Target: sulfurtransferase-like selenium metabolism protein YedF, from Actinomycetota. Sequence: MTKRILMTADHIGADDELGRVLARNFLYALARDPKPPVAVMLMHSAVRLACEGSGSLDDLKLLEESGVAVAACGTCLDYLGLKDQLAVGQVGTMLDGVSAMLGDEAVLTIR

Starting binder, the first working design: SKEERKKHLKKVLRFHKRRLKELKKEYAKAVKKGDAKKAANVAERIIRIRFYIKETKKELKALS

This is the structural model for those sequences.
Amino acid sequence: MTKRILMTADHIGADDELGRVLARNFLYALARDPKPPVAVMLMHSAVRLACEGSGSLDDLKLLEESGVAVAACGTCLDYLGLKDQLAVGQVGTMLDGVSAMLGDEAVLTIR
Amino acid sequence: SKEERKKHLKKVLRFHKRRLKELKKEYAKAVKKGDAKKAANVAERIIRIRFYIKETKKELKALS
């Protein structure tokens, strides 16, 4: 069964150092699994994970090389002033995100 | 399966070795430009990638 991963923050659980470590560790572990998701979708502060300065850039690049689509919410990038700093993945729209959520693949939300 | 994981980790190792080479070039460029924030970010990623290469080689040997 193929899956899509939705990340809604640059942390898992609380917005603290542990939460940020967990988000980074999640992407590391995901990239090493031989059964990759179809996509990793990044919304809200999660878009920071794909932007310059992130510690997760190489794991996201590895996911892309493994055939995973990495999509960062365009509205979120604009609001956060990060549109020019996206280093990995493609700008995605909420329309594309909703279409994916209503599709046949399970969407697993990491929050 | 064990075979699928072994195949994937070989790809991961090749990726990490190539990324390390690219990151070293990025580091030198950032230092030359005086971009301290970029240089620090790249340096941390170099350290992390070296560790990942070592761990990946260990895991592949264990799967042999």

No laboratory binding data enter this note; every structure and every effect described here was predicted by computation.

### Round 1: p.His8Trp + p.Lys33Ala

His8 sat on the binder's first helix. Its side chain hydrogen-bonded to the backbone of target Ala31 and Asp33 and packed against target Arg32, Asp33 and Pro34. Lys33, near the end of the same helix, had no steady contact with the target. If p.His8Trp + p.Lys33Ala was introduced into the binder, binding to the target was predicted to weaken greatly. Trp8 kept the packing but made only one backbone hydrogen bond, to target Arg32. The bulkier, less polar ring probably replaced the two lost bonds poorly. The working design was unchanged.

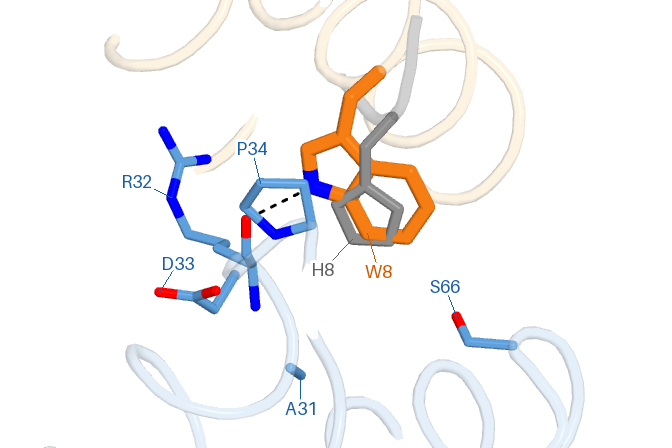
Close-up of p.His8Trp, with the old side chain in gray, the new one in orange and the target's Ala31, Arg32, Asp33, Pro34 and Ser66 in blue. In every panel, a dashed line is a polar contact in that particular model; only those that persist from model to model count as bonds in the text.

### Round 2: p.Lys7Ala + p.His8Trp

The tryptophan was tried again, now beside a change at Lys7, a first-helix residue without steady target contact. His8 still held the backbone of target Ala31 and Asp33. Computed p.Lys7Ala + p.His8Trp vs. the working design: strongly negative for binding. Ala7 touched nothing on the target, and Trp8 again exchanged two backbone hydrogen bonds for one to target Arg32. That exchange is the likelier source of the loss, though the pair did not separate the two mutations. Neither was kept.

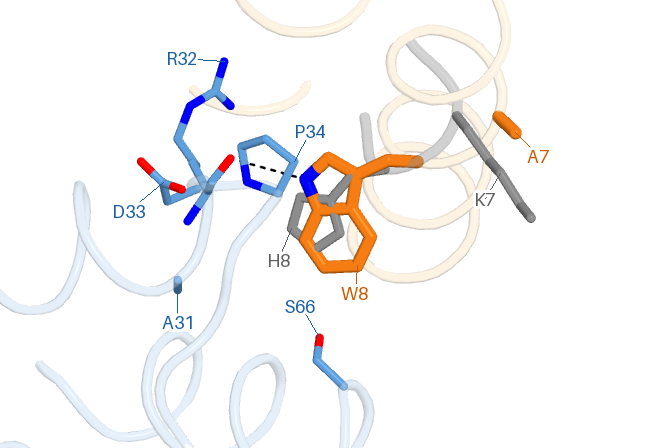
Close-up of p.Lys7Ala and p.His8Trp near the target's Ala31, Arg32, Asp33, Pro34 and Ser66.

### Round 3: p.His8Trp + p.Lys38Arg

Here the partner was an interface residue. Lys38, on the binder's second helix, formed a salt bridge with target Glu52, while His8 kept its contacts with target residues 31 to 34. The predicted outcome of p.His8Trp + p.Lys38Arg for engagement of the target was a large loss. Arg38 preserved the salt bridge, as expected of one positive side chain replacing another. Trp8 showed the same reduced hydrogen bonding as before, which again seems the more probable cause. The working design stood.

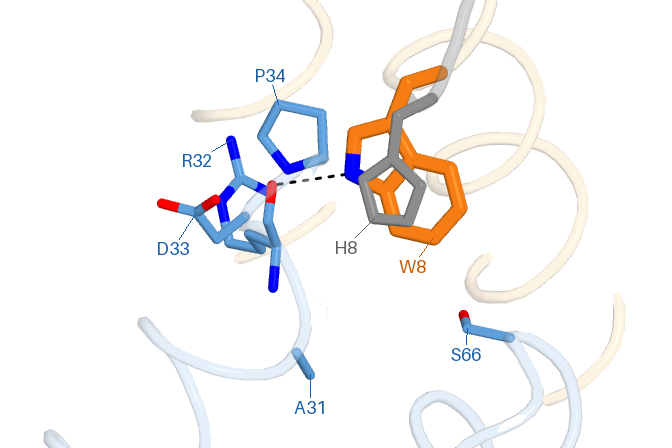
Close-up of p.His8Trp near the target's Ala31, Arg32, Asp33, Pro34 and Ser66.

### Round 4: p.Lys25Gly + p.Ala40Lys

Lys25 lay on the first helix and Ala40 on the second, and neither had a steady contact with the target. All told, the p.Lys25Gly + p.Ala40Lys variant was predicted to bind the target more strongly, and both mutations were carried forward. Gly25 and Lys40 still made no steady contact. The one gain was elsewhere: the binder's Arg48 now packed against target Arg24. The contacts do not really explain the improvement, nor do they show which mutation mattered.

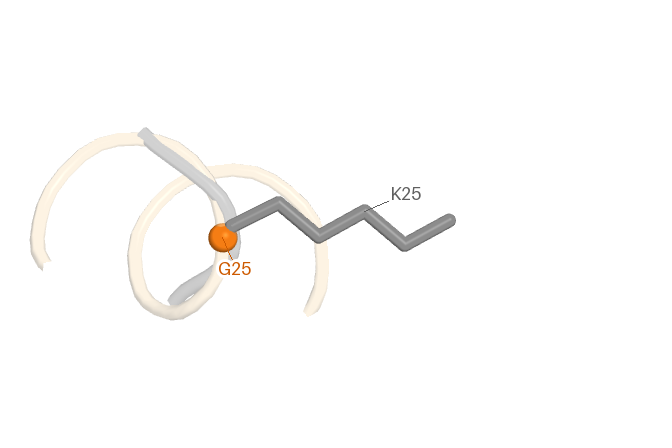
Close-up of p.Lys25Gly, with no target residue near enough to be drawn.

### Round 5: p.His8Trp + p.Arg19Leu

Arg19, on the first helix, packed on target Asp58 and Lys61 and formed a salt bridge with Asp58, despite the like charge of Lys61 nearby. His8 was bound as before. The predicted effect of p.His8Trp + p.Arg19Leu on binding was strongly negative. Leu19 still packed on target Asp58 but, being uncharged, could not keep the salt bridge. Trp8 lost the bonds to Ala31 and Asp33, and contacts made by the binder's Leu9, Lys38 and Asn41 disappeared too. The loss cannot be divided between the two mutations, and neither was kept.

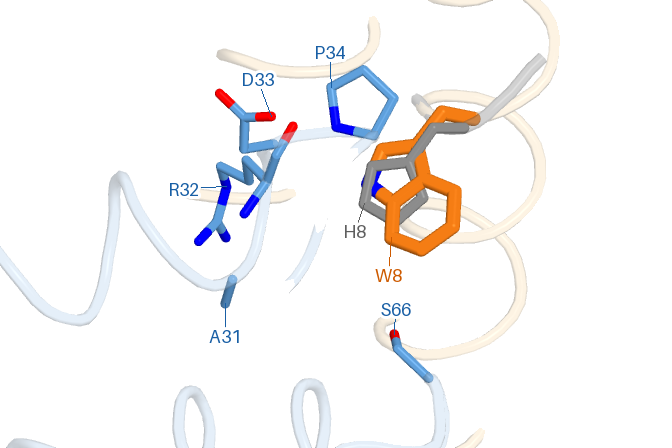
Close-up of p.His8Trp near the target's Ala31, Arg32, Asp33, Pro34 and Ser66.

### Round 6: p.Lys38Arg + p.Thr56Asp

Lys38 was paired with target Glu52, and Thr56, further along the second helix, hydrogen-bonded to target Arg32. If p.Lys38Arg + p.Thr56Asp was introduced, binding to the target was predicted to stay about the same. Arg38 retained the salt bridge with Glu52, and Asp56 formed one with Arg32. Each position thus kept a polar partner, which plausibly accounts for the small effect. Packing on Arg32 also passed from the binder's Leu9 to its Val12. The working design was not replaced.

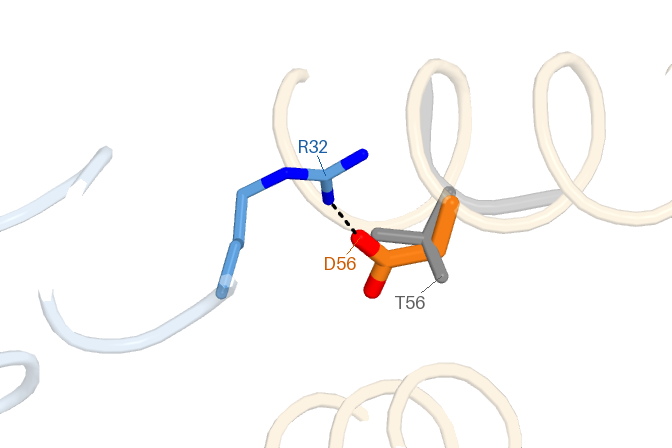
Close-up of p.Thr56Asp beside the target's Arg32.

### Round 7: p.His8Trp + p.Lys29Ala

Lys29, late in the first helix, had no steady contact with the target; His8 still had its full set. Computed p.His8Trp + p.Lys29Ala vs. the working design: negative for binding. Trp8 hydrogen-bonded to the backbone of target Arg32 alone, and Ala29 made no contact. The binder's Leu9 no longer packed on Arg32, nor Arg19 on Asp58. The weaker polar anchoring at position 8 is a reasonable explanation, but not an isolated one. Both mutations were dropped.

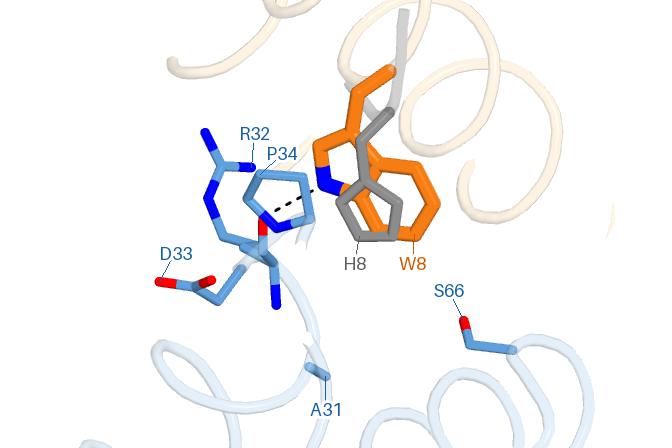
Close-up of p.His8Trp near the target's Ala31, Arg32, Asp33, Pro34 and Ser66.

### Round 8: p.Leu23His + p.Thr56Gln

Leu23, on the first helix, came only marginally near target Asp58. Thr56 hydrogen-bonded to target Arg32. The predicted outcome of p.Leu23His + p.Thr56Gln for engagement of the target was a large loss. His23 did gain a hydrogen bond to Asp58 and packed on it, but Gln56 had little contact with Arg32. The binder's unmutated His8 also gave up its bonds to the backbone of Ala31 and Asp33 for one to Arg32. The new contact with Asp58 apparently did not repay what was lost around Arg32. The working design remained in place.

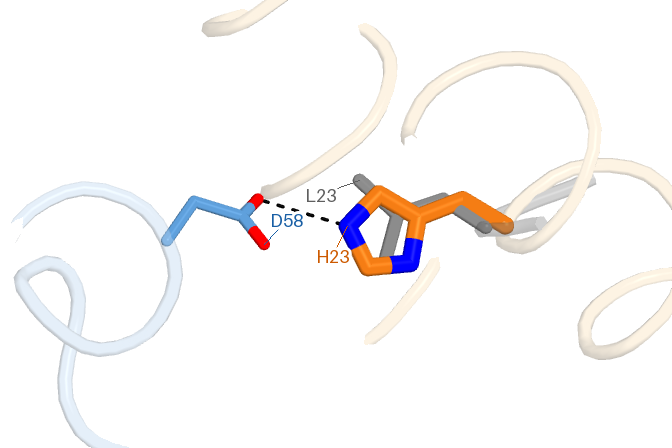
Close-up of p.Leu23His beside the target's Asp58.

### Round 9: p.Arg18Asn + p.Arg48His

Arg18, on the first helix, formed a salt bridge with target Glu65. Arg48, on the second, hydrogen-bonded to the backbone of target Gly55 and packed on target Arg24, although those two arginines carry like charges. All told, the p.Arg18Asn + p.Arg48His variant was predicted to bind the target much more weakly. Neither Asn18 nor His48 kept a steady contact. Both replacements are shorter than arginine, which may be why they failed to reach. The two losses came together and cannot be ranked, and neither mutation was retained.

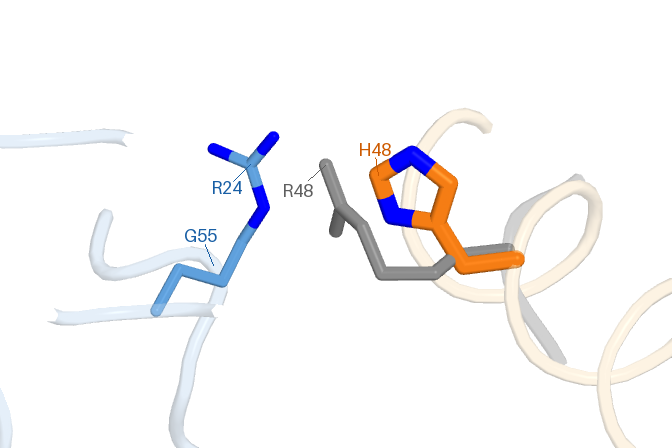
Close-up of p.Arg48His near the target's Arg24 and Gly55.

### Round 10: p.Arg19Gln + p.Lys38Ala

Both residues held salt bridges: Arg19 with target Asp58, which it also packed against along with Lys61, and Lys38 with target Glu52. The predicted effect of p.Arg19Gln + p.Lys38Ala on binding was negative. Gln19 hydrogen-bonded to Asp58 and packed on it, while Ala38 touched nothing. The binder's Asn41 released the loop at target Gly53 and Ser54, though its Tyr52 gained contacts with target Asp59. Removing two positive charges that faced acidic residues is the likely reason, with the shares unknown. The working design stayed as it was.

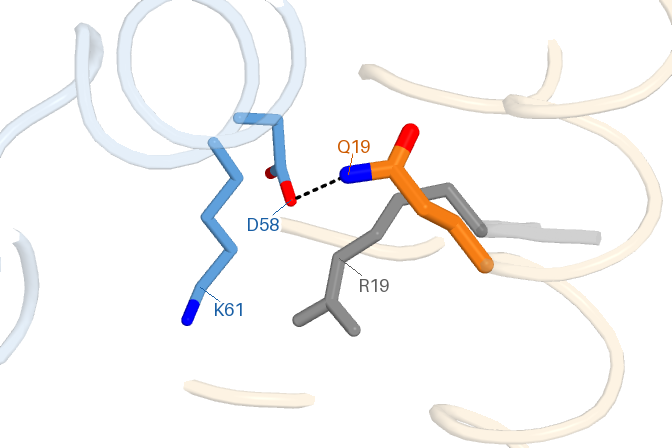
Close-up of p.Arg19Gln near the target's Asp58 and Lys61.

### Round 11: p.His8Trp + p.Val12Ile

Val12, one helical turn after His8, packed on target Leu62. His8 had its usual backbone bonds and packing. If p.His8Trp + p.Val12Ile was introduced, binding to the target was predicted to weaken. Ile12 reached both Arg32 and Leu62 of the target, but Trp8 again had only the backbone bond to Arg32, and the binder's Thr56 lost its hydrogen bond to Arg32. The extra packing at position 12 seemingly did not offset the lost polar contacts. Neither mutation entered the working design.

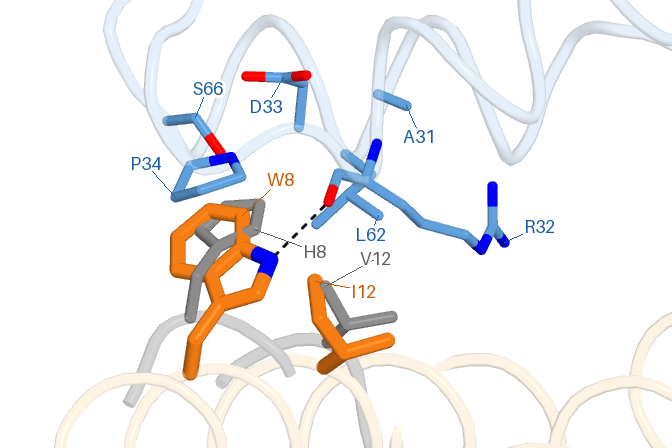
Close-up of p.His8Trp and p.Val12Ile near the target's Ala31, Arg32, Asp33, Pro34, Leu62 and Ser66.

### Round 12: p.Arg50Lys + p.Glu55Val

These residues lay on the second helix. Arg50 had no steady target contact, and Glu55 only skirted target Tyr28 and Arg32. Computed p.Arg50Lys + p.Glu55Val vs. the working design: positive for binding. Both mutations were carried forward, joining p.Lys25Gly and p.Ala40Lys. Lys50 still made no steady contact, and Val55 sat as loosely by Tyr28 and Arg32 as Glu55 had. The contacts therefore give no reason for the gain, and the credit cannot be assigned to either mutation.

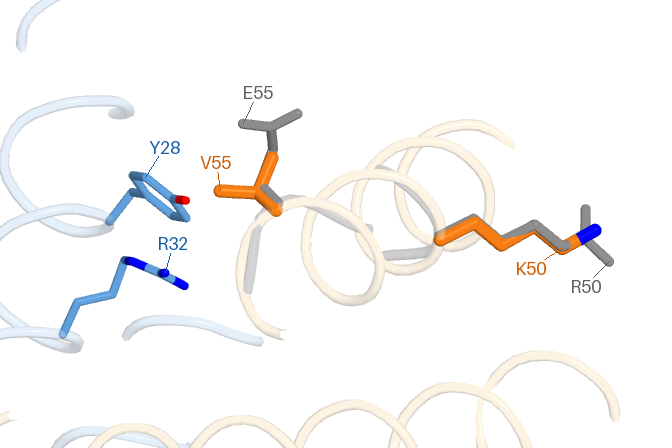
Close-up of p.Arg50Lys and p.Glu55Val near the target's Tyr28 and Arg32.

### Round 13: p.His8Trp + p.Lys38Arg

This pair, seen in round 3, was now placed on a working design with four mutations. His8 and Lys38 had the same target contacts as before. The predicted outcome of p.His8Trp + p.Lys38Arg for engagement of the target was a large loss. Arg38 again kept the salt bridge with Glu52, and Trp8 again had one backbone bond, to Arg32, in place of two. With the charge at position 38 preserved in both backgrounds, suspicion falls on the tryptophan. The pair was discarded.

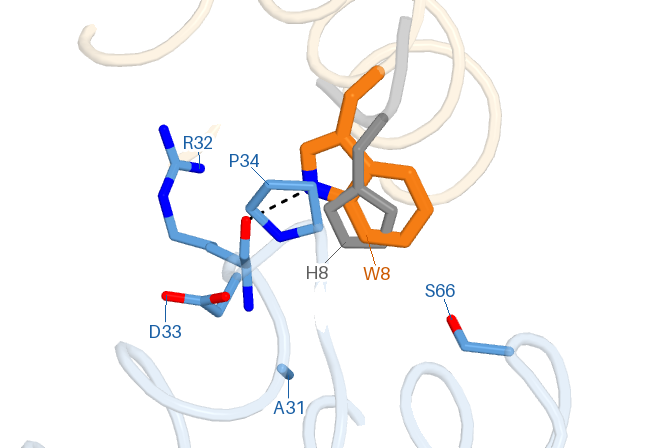
Close-up of p.His8Trp near the target's Ala31, Arg32, Asp33, Pro34 and Ser66.

### Round 14: p.His8Trp + p.Arg19Leu

The pair from round 5 also returned on the updated design, where His8 still bonded to the backbone of target Ala31 and Asp33 and Arg19 to the side chain of Asp58. All told, the p.His8Trp + p.Arg19Leu variant was predicted to bind the target much more weakly. Leu19 packed on Asp58 without a salt bridge, and Trp8 bonded only to the backbone of Arg32. The binder's Asn41 also lost its contacts with target Gly53 and Ser54. Lost polar contacts at both mutated positions probably contributed. The working design did not change.

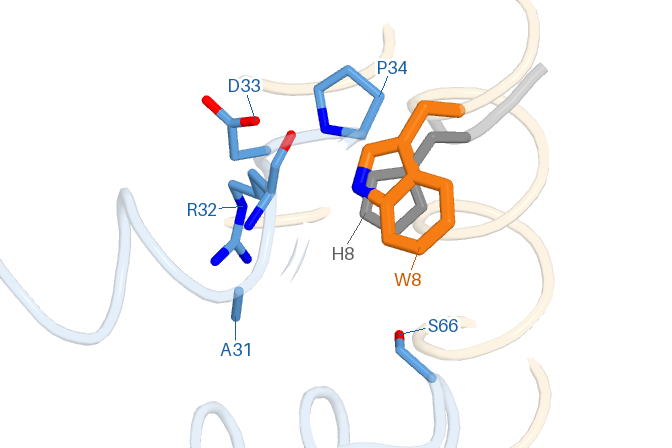
Close-up of p.His8Trp near the target's Ala31, Arg32, Asp33, Pro34 and Ser66.

### Round 15: p.Lys6Arg + p.Val12Ile

Lys6 had no steady target contact, and Val12 packed on target Leu62. The predicted effect of p.Lys6Arg + p.Val12Ile on binding was neutral. Arg6 remained without contact, while Ile12 packed on Arg32 instead of Leu62. The binder's His8 exchanged its bond to the backbone of Ala31 for one to that of Arg32, and kept the one to Asp33. Isoleucine is only slightly larger than valine and equally nonpolar, which fits the small effect. Neither mutation was adopted.

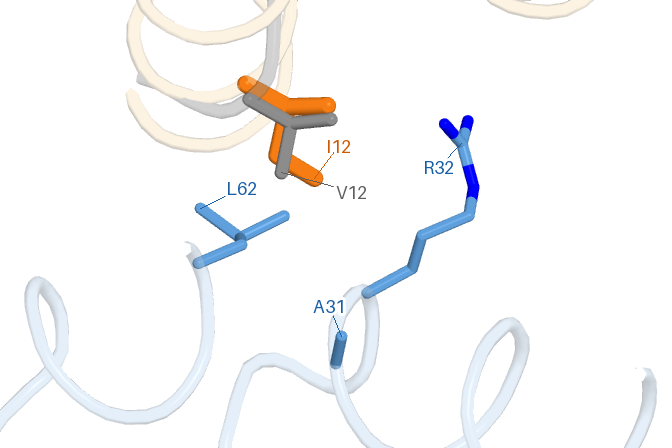
Close-up of p.Val12Ile near the target's Ala31, Arg32 and Leu62.

### Round 16: p.Glu4Ala + p.Val12Ile

Glu4, near the start of the first helix, made only slight contact with target Pro34 and Lys35; Val12 packed on Leu62. If p.Glu4Ala + p.Val12Ile was introduced, binding to the target was predicted to stay about the same. Ala4 had no steady contact, and Ile12 packed on Arg32, with the same shift at His8 as in round 15. Glu4 had little contact to lose, which probably explains why its removal cost so little. The working design was kept.

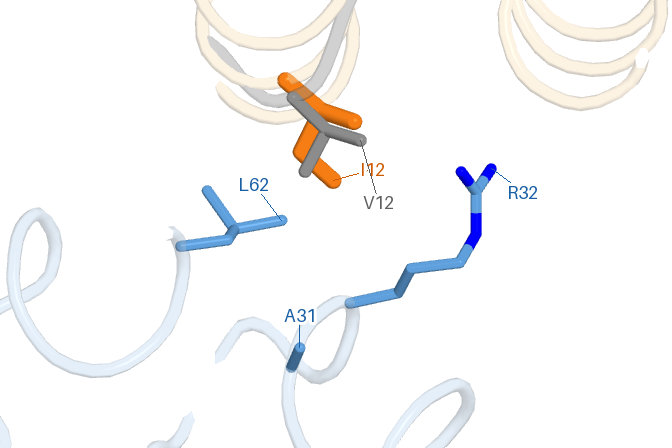
Close-up of p.Val12Ile near the target's Ala31, Arg32 and Leu62.

### Round 17: p.Glu4Ala + p.His8Trp

Glu4 again had only its slight contact with target Pro34 and Lys35, and His8 its bonds to the backbone of Ala31 and Asp33. Computed p.Glu4Ala + p.His8Trp vs. the working design: negative for binding. Ala4 made no steady contact, and Trp8 packed on Arg32, Asp33 and Pro34 with the single backbone bond to Arg32. Since p.Glu4Ala had accompanied a neutral result in round 16, the tryptophan is the likelier cause. Both mutations were left out.

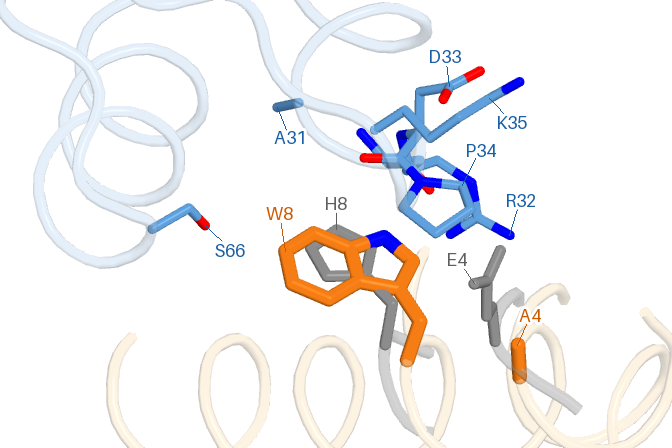
Close-up of p.Glu4Ala and p.His8Trp near the target's Ala31, Arg32, Asp33, Pro34, Lys35 and Ser66.

### Round 18: p.Ile49Val + p.Glu59Phe

Ile49, on the second helix, packed on target Asp58. Glu59, near the end of that helix, formed a salt bridge with target Arg32. The predicted outcome of p.Ile49Val + p.Glu59Phe for engagement of the target was a large loss. The modelled complex was too uncertain for any new contacts to be read. Phenylalanine cannot form the salt bridge that Glu59 made, which may have contributed, but the cause remains open. Neither mutation was accepted.

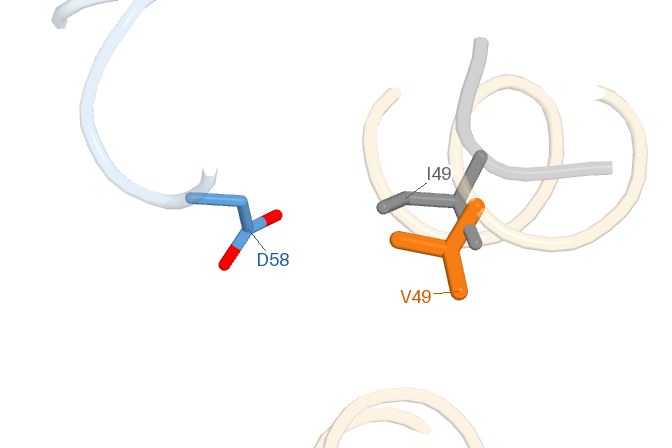
Close-up of p.Ile49Val beside the target's Asp58.

### Round 19: p.Val12Pro + p.Glu59Pro

Val12 packed on target Leu62, and Glu59 was paired with target Arg32. All told, the p.Val12Pro + p.Glu59Pro variant was predicted to bind the target much more weakly. Pro12 made only faint contact with Arg32 and Leu62, and Pro59 none that was steady. The binder's His8 lost its bonds to Ala31 and Asp33, while its Lys11 and His16 gained hydrogen bonds to target Ser66 and Arg32. Proline disrupts helices, a probable reason for the loss. The working design from round 12 remained.

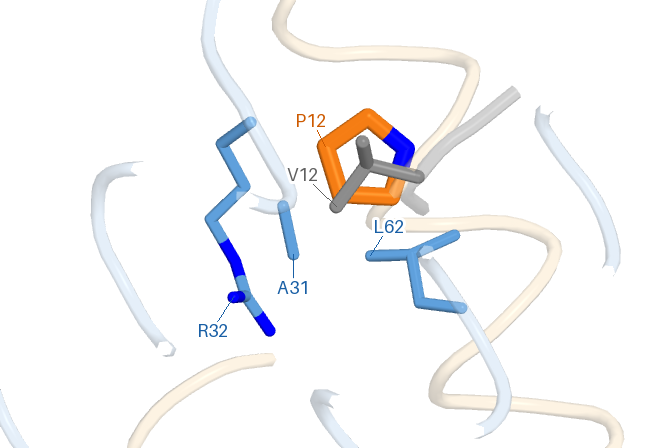
Close-up of p.Val12Pro near the target's Ala31, Arg32 and Leu62.

### Final design

The best design overall was the one reached in round 12, carrying p.Lys25Gly, p.Ala40Lys, p.Arg50Lys and p.Glu55Val. It was predicted to bind better than the starting binder. Sequence: SKEERKKHLKKVLRFHKRRLKELKGEYAKAVKKGDAKKAKNVAERIIRIKFYIKVTKKELKALS

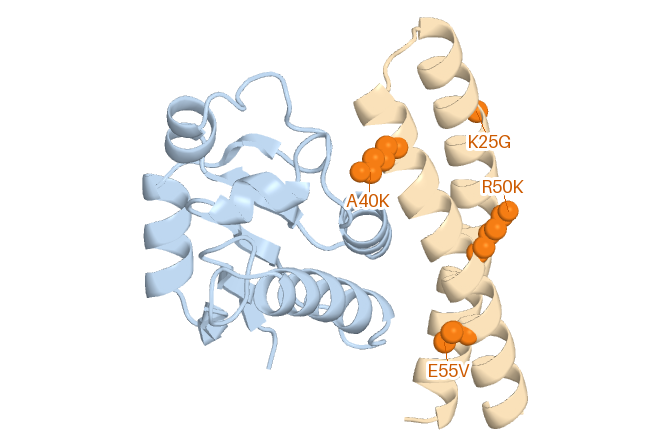
The whole final complex, with the target in pale blue, the binder in pale orange and the side chains that differ from the start as orange spheres.

### What this target wants from a binder

The predictions favor a two-helix binder that meets the target's charges with opposite ones. Position 8 favors histidine, which reaches the backbone around target Ala31 and Asp33. Tryptophan there accompanied a predicted loss in every pair tried, though it was never tested alone. Position 12 favors a small aliphatic side chain: valine served, and isoleucine was neutral in two of its three pairs, the exception including Trp8.

Positive side chains suit positions 18, 19 and 38, which face target Glu65, Asp58 and Glu52. Replacing them with neutral residues went with predicted losses, always alongside another mutation, whereas arginine at 38 kept its salt bridge. Arg45, also paired with Asp58, and Asn41, which holds the loop at Gly53 and Ser54, were never mutated but belong to the same modelled interface.

Target Arg32 favors polar or acidic partners: threonine or aspartate at 56 and glutamate at 59. Glutamine at 56, and phenylalanine or proline at 59, appeared only in variants with large predicted losses. Arg48 is better left alone, since histidine there lost its contacts, although its own contacts varied between models.

The predictions advise against prolines within the helices and against exchanging polar anchors for bulk. Both improvements came from residues with little or no target contact, so such positions deserve testing even when the interface offers no explanation.